Fitting a minibinder to the surface of HypC

How do you cover a patch of greasy side chains without stranding the polar groups beside it? That is the problem posed by this site on HypC, a hydrogenase maturation factor from Rhizobium leguminosarum bv. viciae. Its strands display hydrophobic and aromatic residues, while nearby loops carry aspartates and exposed backbone, which need partners wherever water is pushed away.

The target sequence: MCLAIPVQVKELLPDNMAKVTLDGVSKIVSTALVDDVKVGDYVVLHVGYALAKIDPEEAERTLALIRERAMGDAA

The starting design, a helical minibinder of 93 residues: SEEMNIRRVMRRIIRMVRRGEDAEDVGEFAMRQFAPIVLNLKEQGADSRDVRRLGRLLVRFLSALSAGDKREALEVAREMERLLLLMLRRVDQ

Co-folded model of the target and the binder:
């Protein structure tokens, strides 16, 4: 299963929207395609849509892999 | 009808995959079309388990597109269609 960039839900907004954050950068995304999302949950994001909730451990592992690849590219 | 709308959207997605259209474009189209459909189903009381299943299928679909795996993408697209139609039938009961 290909995992997009995990983000954390910081605030639930009206009209099936949510404020999410990654590394201090916030974004407003649609929650139309997910259910039972709560503040603190980690979700995978694609083109402005949250697709699925993921475990915090999985999110951290994915972020670590993304950061490792980014460091490798810079080298 | 909503059933016809779901079938129409899915036929278009399958055609885009078969034509080898860009993975990001196909994914964006799919999500933009699915959002109002799924919101409507959720407003009608769709089961959270079905919504979660659809989300997992969407992730599989996007992954298959990124990998260039047309066979997997088409299989997942058909599964998404079946699930959407089933969800529609369940809320209509």
């Amino acid at each position: 299963m290909c995992l997009a960039i995990p983000v954390q839900v910081k605030e639930l907004l009206p009209d099936n929207m949510a404020k999410v954050t990654l590394d201090g950068v916030s974004k407003i995304v649609s929650t139309a395609l997910v259910d039972d999302v709560k503040v603190g949950d980690y979700v995978v994001l694609h083109v402005g849509y949250a697709l699925a909730k993921i475990d915090p451990e999985e999110a951290e592992r994915t972020l670590a892999l993304i950061r490792e690849r980014a460091m490798g590219d810079a080298a | 009808s909503e059933e016809m709308n779901i079938r129409r959207v899915m036929r278009r997605i399958i055609r885009m995959v078969r034509r080898g259209e860009d993975a990001e474009d196909v994914g964006e189209f799919a999500m933009r079309q699915f959002a109002p459909i799924v919101l409507n189903l959720k407003e009608q009381g769709a089961d959270s388990r079905d919504v979660r299943r659809l989300g997992r299928l969407l992730v599989r679909f996007l992954s298959a597109l990124s990998a260039g795996d047309k066979r997997e993408a088409l299989e997942v697209a058909r599964e998404m269609e079946r699930l959407l139609l089933l969800m529609l039938r369940r809320v209509d009961q």

All structures and binding outcomes here are computed, and none has been measured. Each trial makes one or more swaps in the parent, meaning the best design so far, and is compared with it.

Trial 1. S48N replaces a serine on the binder's third helix that hydrogen-bonds to the target's Asp35 and Asp36. The variant underperforms in silico and is dropped. Asn48 still rests against Asp35 but makes neither hydrogen bond, and a new salt bridge from binder Arg52 to Asp35 does not compensate. The short hydroxyl probably fits this acidic loop better than an amide does.

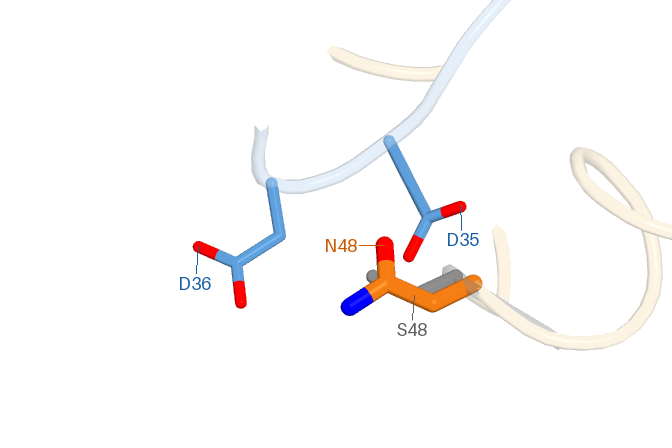
S48N beside target Asp35 and Asp36, with the old side chain gray, the new one orange and target residues blue. Dashes in these pictures mark polar contacts in a single prediction; the text goes by what most predictions agree on, which may be fewer bonds.

Trial 2. Farther along helix 3, L62Y puts an aromatic ring in place of a leucine that touches target His46. The predicted effect is negative, so the parent stays. Tyr62 keeps that contact, but binder Met31 loses target Leu33, and binder Lys42 loses its hydrogen bond to the backbone of target Thr31. The bulky ring may shift how the binder sits.

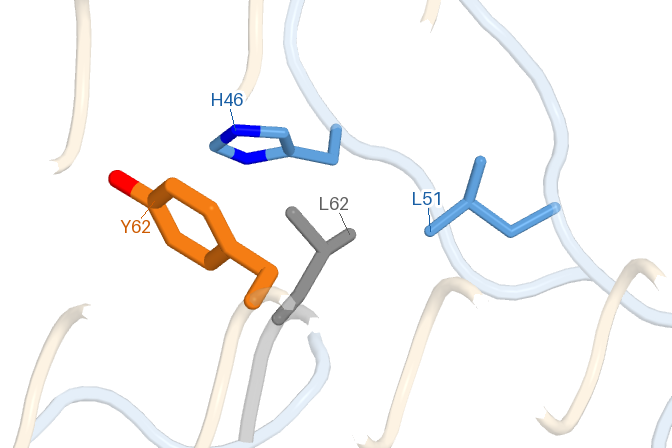
L62Y with target His46 and Leu51.

Trial 3. L39N and L62Q turn two leucines polar, one on helix 2 against target Asn16 and Ala32, the other against His46. The pair underperforms in silico and is set aside. Asn39 hydrogen-bonds to Asn16, and Gln62 bonds to His46 while touching target Leu3, yet binder Ser48 loses its bonds to the aspartates. The amides may not repay the cost of shedding water, though neither can be blamed alone.

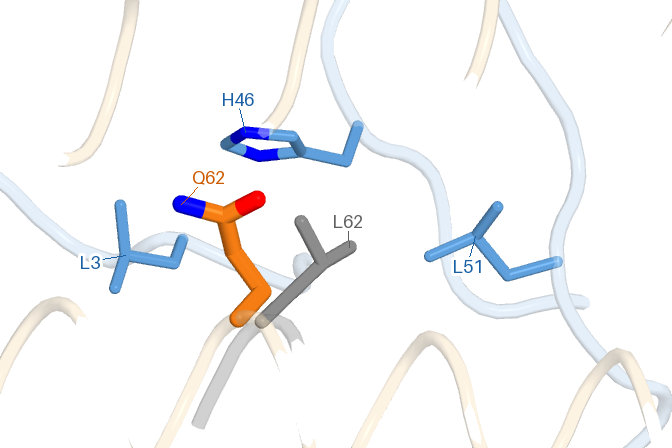
L62Q with target Leu3, His46 and Leu51.

Trial 4. S63D adds a negative charge to helix 3, where serine lies against target Cys2. The predicted effect is neutral, and the serine stays. Aspartate only grazes Cys2, while binder Ser66 gains a hydrogen bond to that residue's backbone, perhaps an even trade.

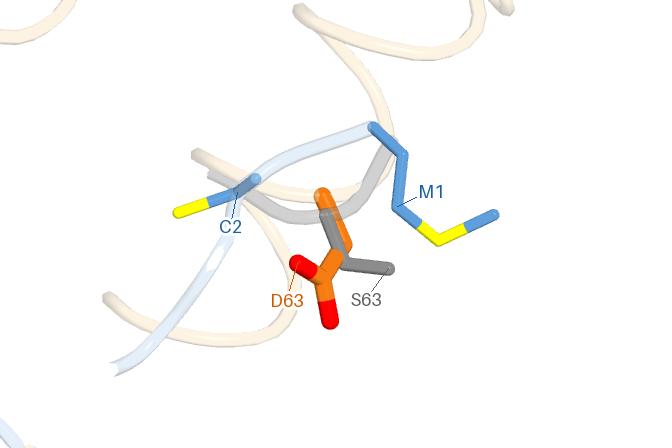
S63D near target Met1 and Cys2.

Trial 5. S63F exchanges the same serine, next to target Cys2, for a large hydrophobic ring. In silico it ties with the parent, which is retained. Phe63 reaches target Ala4, but helix 2 gives up some contact through Met31 and Leu39. With such different side chains tolerated, position 63 seems to contribute little.

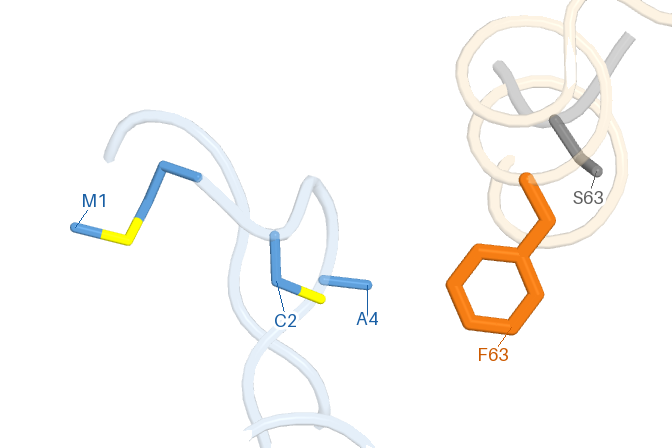
S63F near target Met1, Cys2 and Ala4.

Trial 6. M31E and K42W both alter helix 2. Binder Met31 nestles among target Leu33, His46, Val47, Tyr49 and Leu51, while Lys42 hydrogen-bonds to the target backbone at Thr31, Ala32 and Val34. The predicted effect is strongly negative, and both swaps are discarded. No reliable bound arrangement emerges, so the new contacts are unknown. Glutamate would plausibly bury a charge in a greasy patch, and tryptophan cannot mimic lysine's ammonium group, but their effects are not separated.

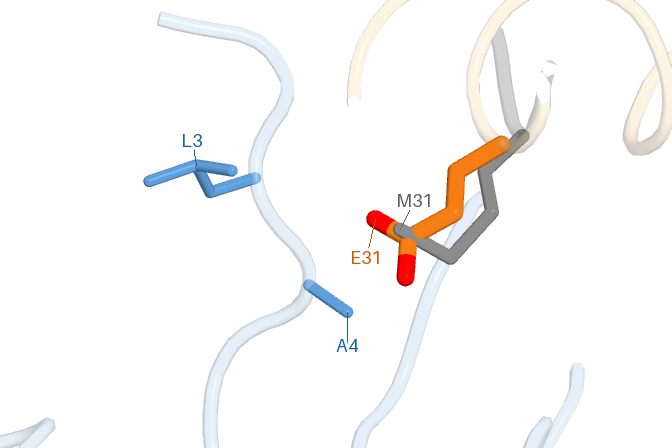
M31E, with the old binder laid onto the new pose and target Leu3 and Ala4 drawn.

Trial 7. L62V shortens the binder leucine that meets target His46. This variant outperforms the parent in silico and takes its place. Val62 holds on to His46 and also touches target Leu3, with no contacts lost elsewhere. Glutamine reached Leu3 too, so the likelier advantage is a compact hydrophobic shape that fits without disturbing the rest of the interface.

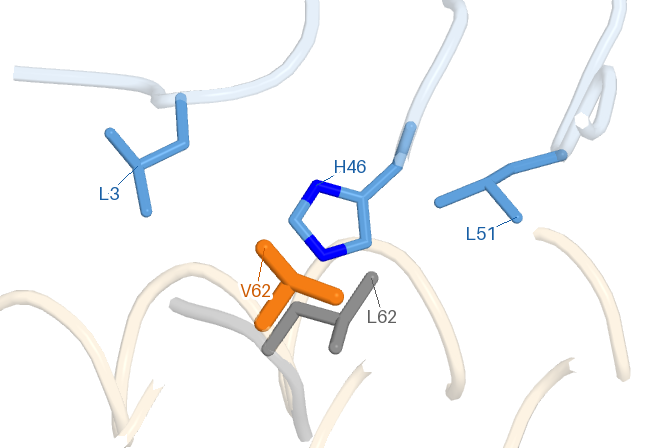
L62V with target Leu3, His46 and Leu51.

Trial 8. L54F and S66E change two helix 3 residues that have no consistent contact with the target in the parent. The prediction hardly moves, and the pair is not adopted. Phe54 stays clear of the target, while Glu66 and binder Ser63 meet target Met1. Touching the tip of the chain appears to be worth little.

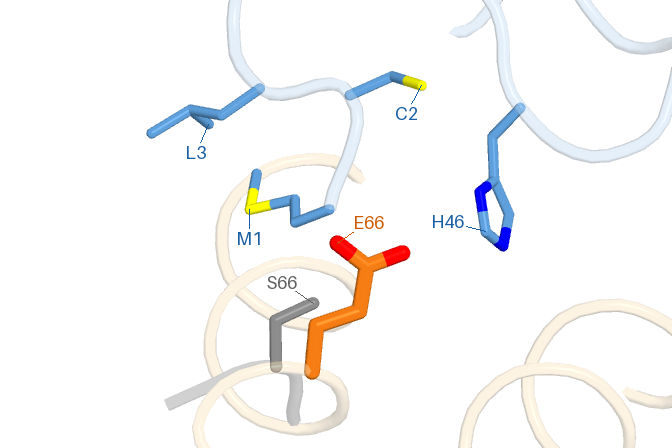
S66E with target Met1, Cys2, Leu3 and His46.

Trial 9. M31I puts a branched side chain where methionine spans the target patch around Val47 and Tyr49, and R90K changes a helix 4 residue outside the interface. The result is a draw in silico, leaving the parent unchanged. Ile31 keeps methionine's partners except Leu33, and Lys90 finds none. Isoleucine seems an adequate hydrophobic substitute.

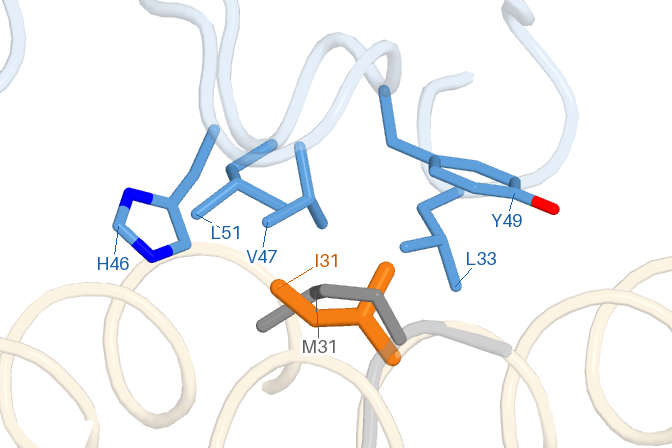
M31I among target Leu33, His46, Val47, Tyr49 and Leu51.

Trial 10. V51I and V59L each add a carbon on helix 3, where Val51 touches target Val34 and Asp35, and Val59 touches target Leu51. With a negligible predicted effect, neither is kept. Ile51 has the same neighbours as before, and Leu59 extends to target Val44, but binder Leu58 loses target Leu33. The valines probably fill these spaces well enough already.

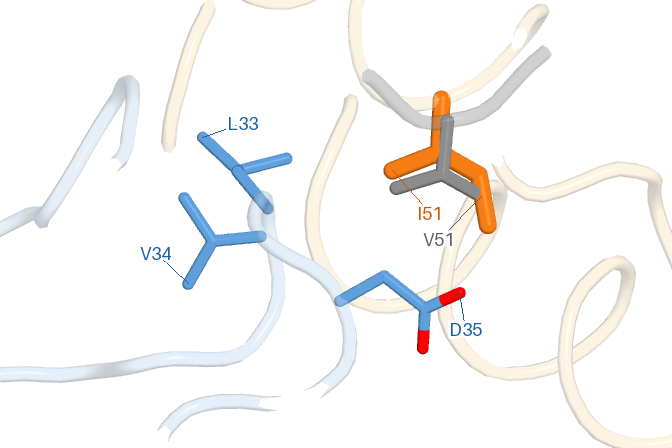
V51I beside target Leu33, Val34 and Asp35.

Trial 11. G55V and S63M enlarge two helix 3 residues: a glycine that just brushes target Leu51 and Ala52, and a serine with no lasting contact in this parent. The variant underperforms by a wide margin in silico and is dropped. Val55 presses on target Leu33 and Leu51, and Met63 on Leu3 and Ala4. Meanwhile, binder Lys42 loses its hydrogen bond to the Val34 backbone, and Ser48 its bond to Asp35. Since position 63 tolerated other swaps, valine wedging the surfaces apart is the likelier cause, although it is not tested alone.

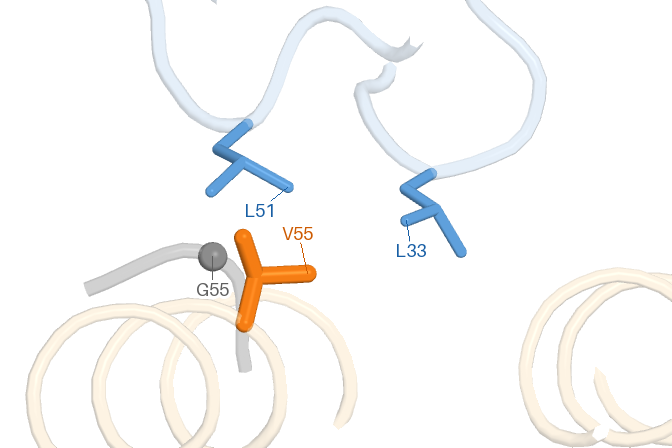
G55V with target Leu33 and Leu51.

Trial 12. M31I and L54F return in a new pairing, replacing the methionine on the target's hydrophobic patch and a leucine with no regular target partner. The predicted effect is slightly positive, and both swaps enter the parent. Ile31 again covers target His46, Val47, Tyr49 and Leu51, while Phe54 skims Leu33, which position 31 no longer reaches. They may complement each other, but neither helped in its earlier pairing, and so faint a contact does not clearly explain the gain.

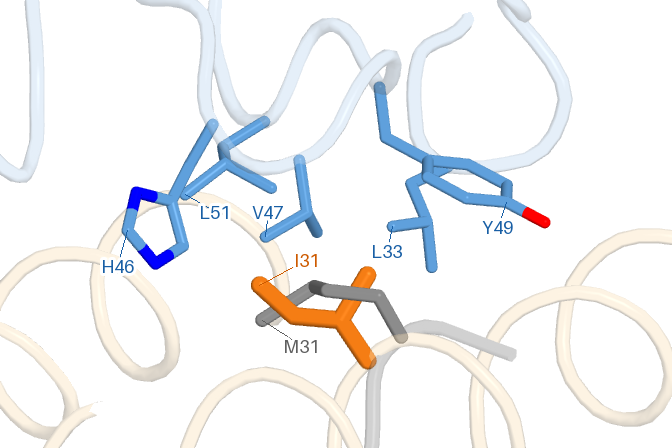
M31I surrounded by target Leu33, His46, Val47, Tyr49 and Leu51.

Trial 13. R52Q and R56N remove two positive charges from helix 3. Arg52 forms a salt bridge with target Asp36, while Arg56 has no stable partner across the interface. The pair outperforms the parent in silico and is carried forward. Gln52 hydrogen-bonds to the backbone of target Lys53, and Asn56 lightly touches Ala52 and Lys53. Binder Lys42 also settles against target Val34 and Asp35, and Val59 against Val44. Shorter, neutral side chains may allow a closer fit and ease repulsion near Lys53, though the credit belongs to the pair.

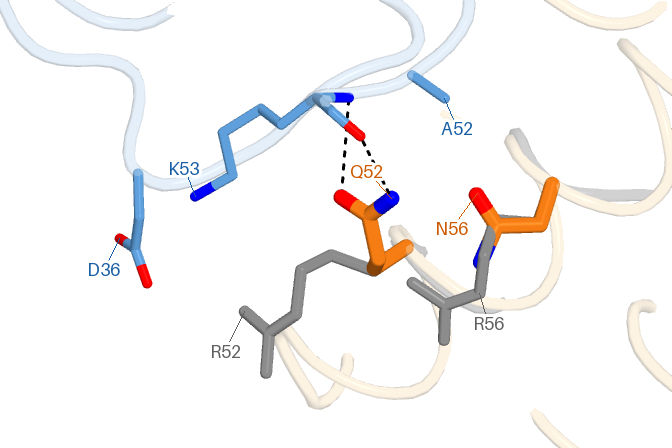
R52Q and R56N with target Asp36, Ala52 and Lys53.

Trial 14. P36D replaces a helix 2 proline that makes no sustained contact with the target. The variant comes out level in silico, so the parent stands. Asp36 of the binder is equally detached, and contacts elsewhere show both gains and losses. Removing a proline can steady a helix, but no benefit is apparent here.

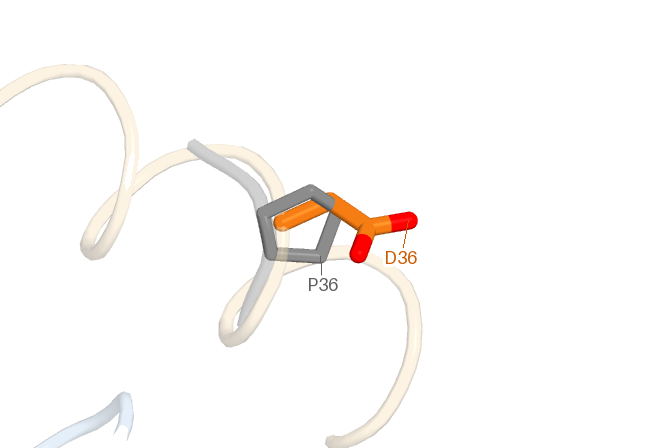
P36D, with no target residue close enough to draw.

The best design overall comes from trial 13 and carries M31I, R52Q, L54F, R56N and L62V. In silico, it far outperforms the starting design.

Its sequence: SEEMNIRRVMRRIIRMVRRGEDAEDVGEFAIRQFAPIVLNLKEQGADSRDVQRFGNLLVRFVSALSAGDKREALEVAREMERLLLLMLRRVDQ

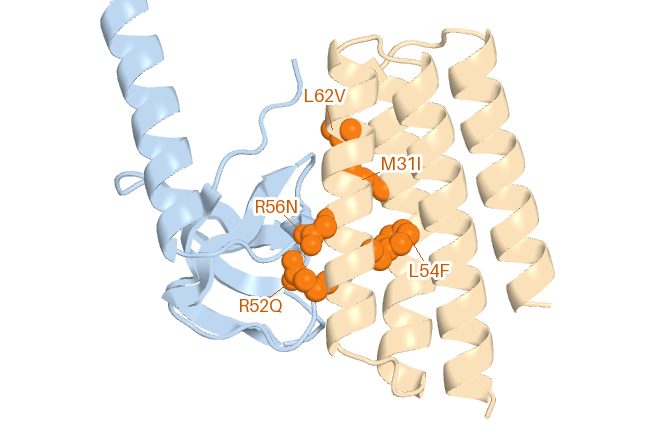
The whole final complex, with the target pale blue, the binder pale orange and side chains that differ from the start as orange spheres.

What does HypC want from a binder? The predictions favor a hydrophobic face of modestly sized side chains on helices 2 and 3. Isoleucine or methionine at binder position 31 covers target His46, Val47, Tyr49 and Leu51, supported by the binder's Ala35, Val38, Leu39, Val51, Leu58 and Val59. At position 62, beside target His46, valine is preferred over leucine or tyrosine.

Around that face, the predictions favor well-placed hydrogen bond donors: Lys42 for the target backbone at Thr31, Ala32 and Val34, and Ser48 for the target's Asp35 and Asp36. Near target Lys53, neutral amides at binder positions 52 and 56 together do better than arginines. The clearest things to avoid are asparagine at 48 and tyrosine at 62. Paired swaps also warn against adding bulk at Gly55, making both 39 and 62 polar, and putting a charge at 31 while giving up Lys42.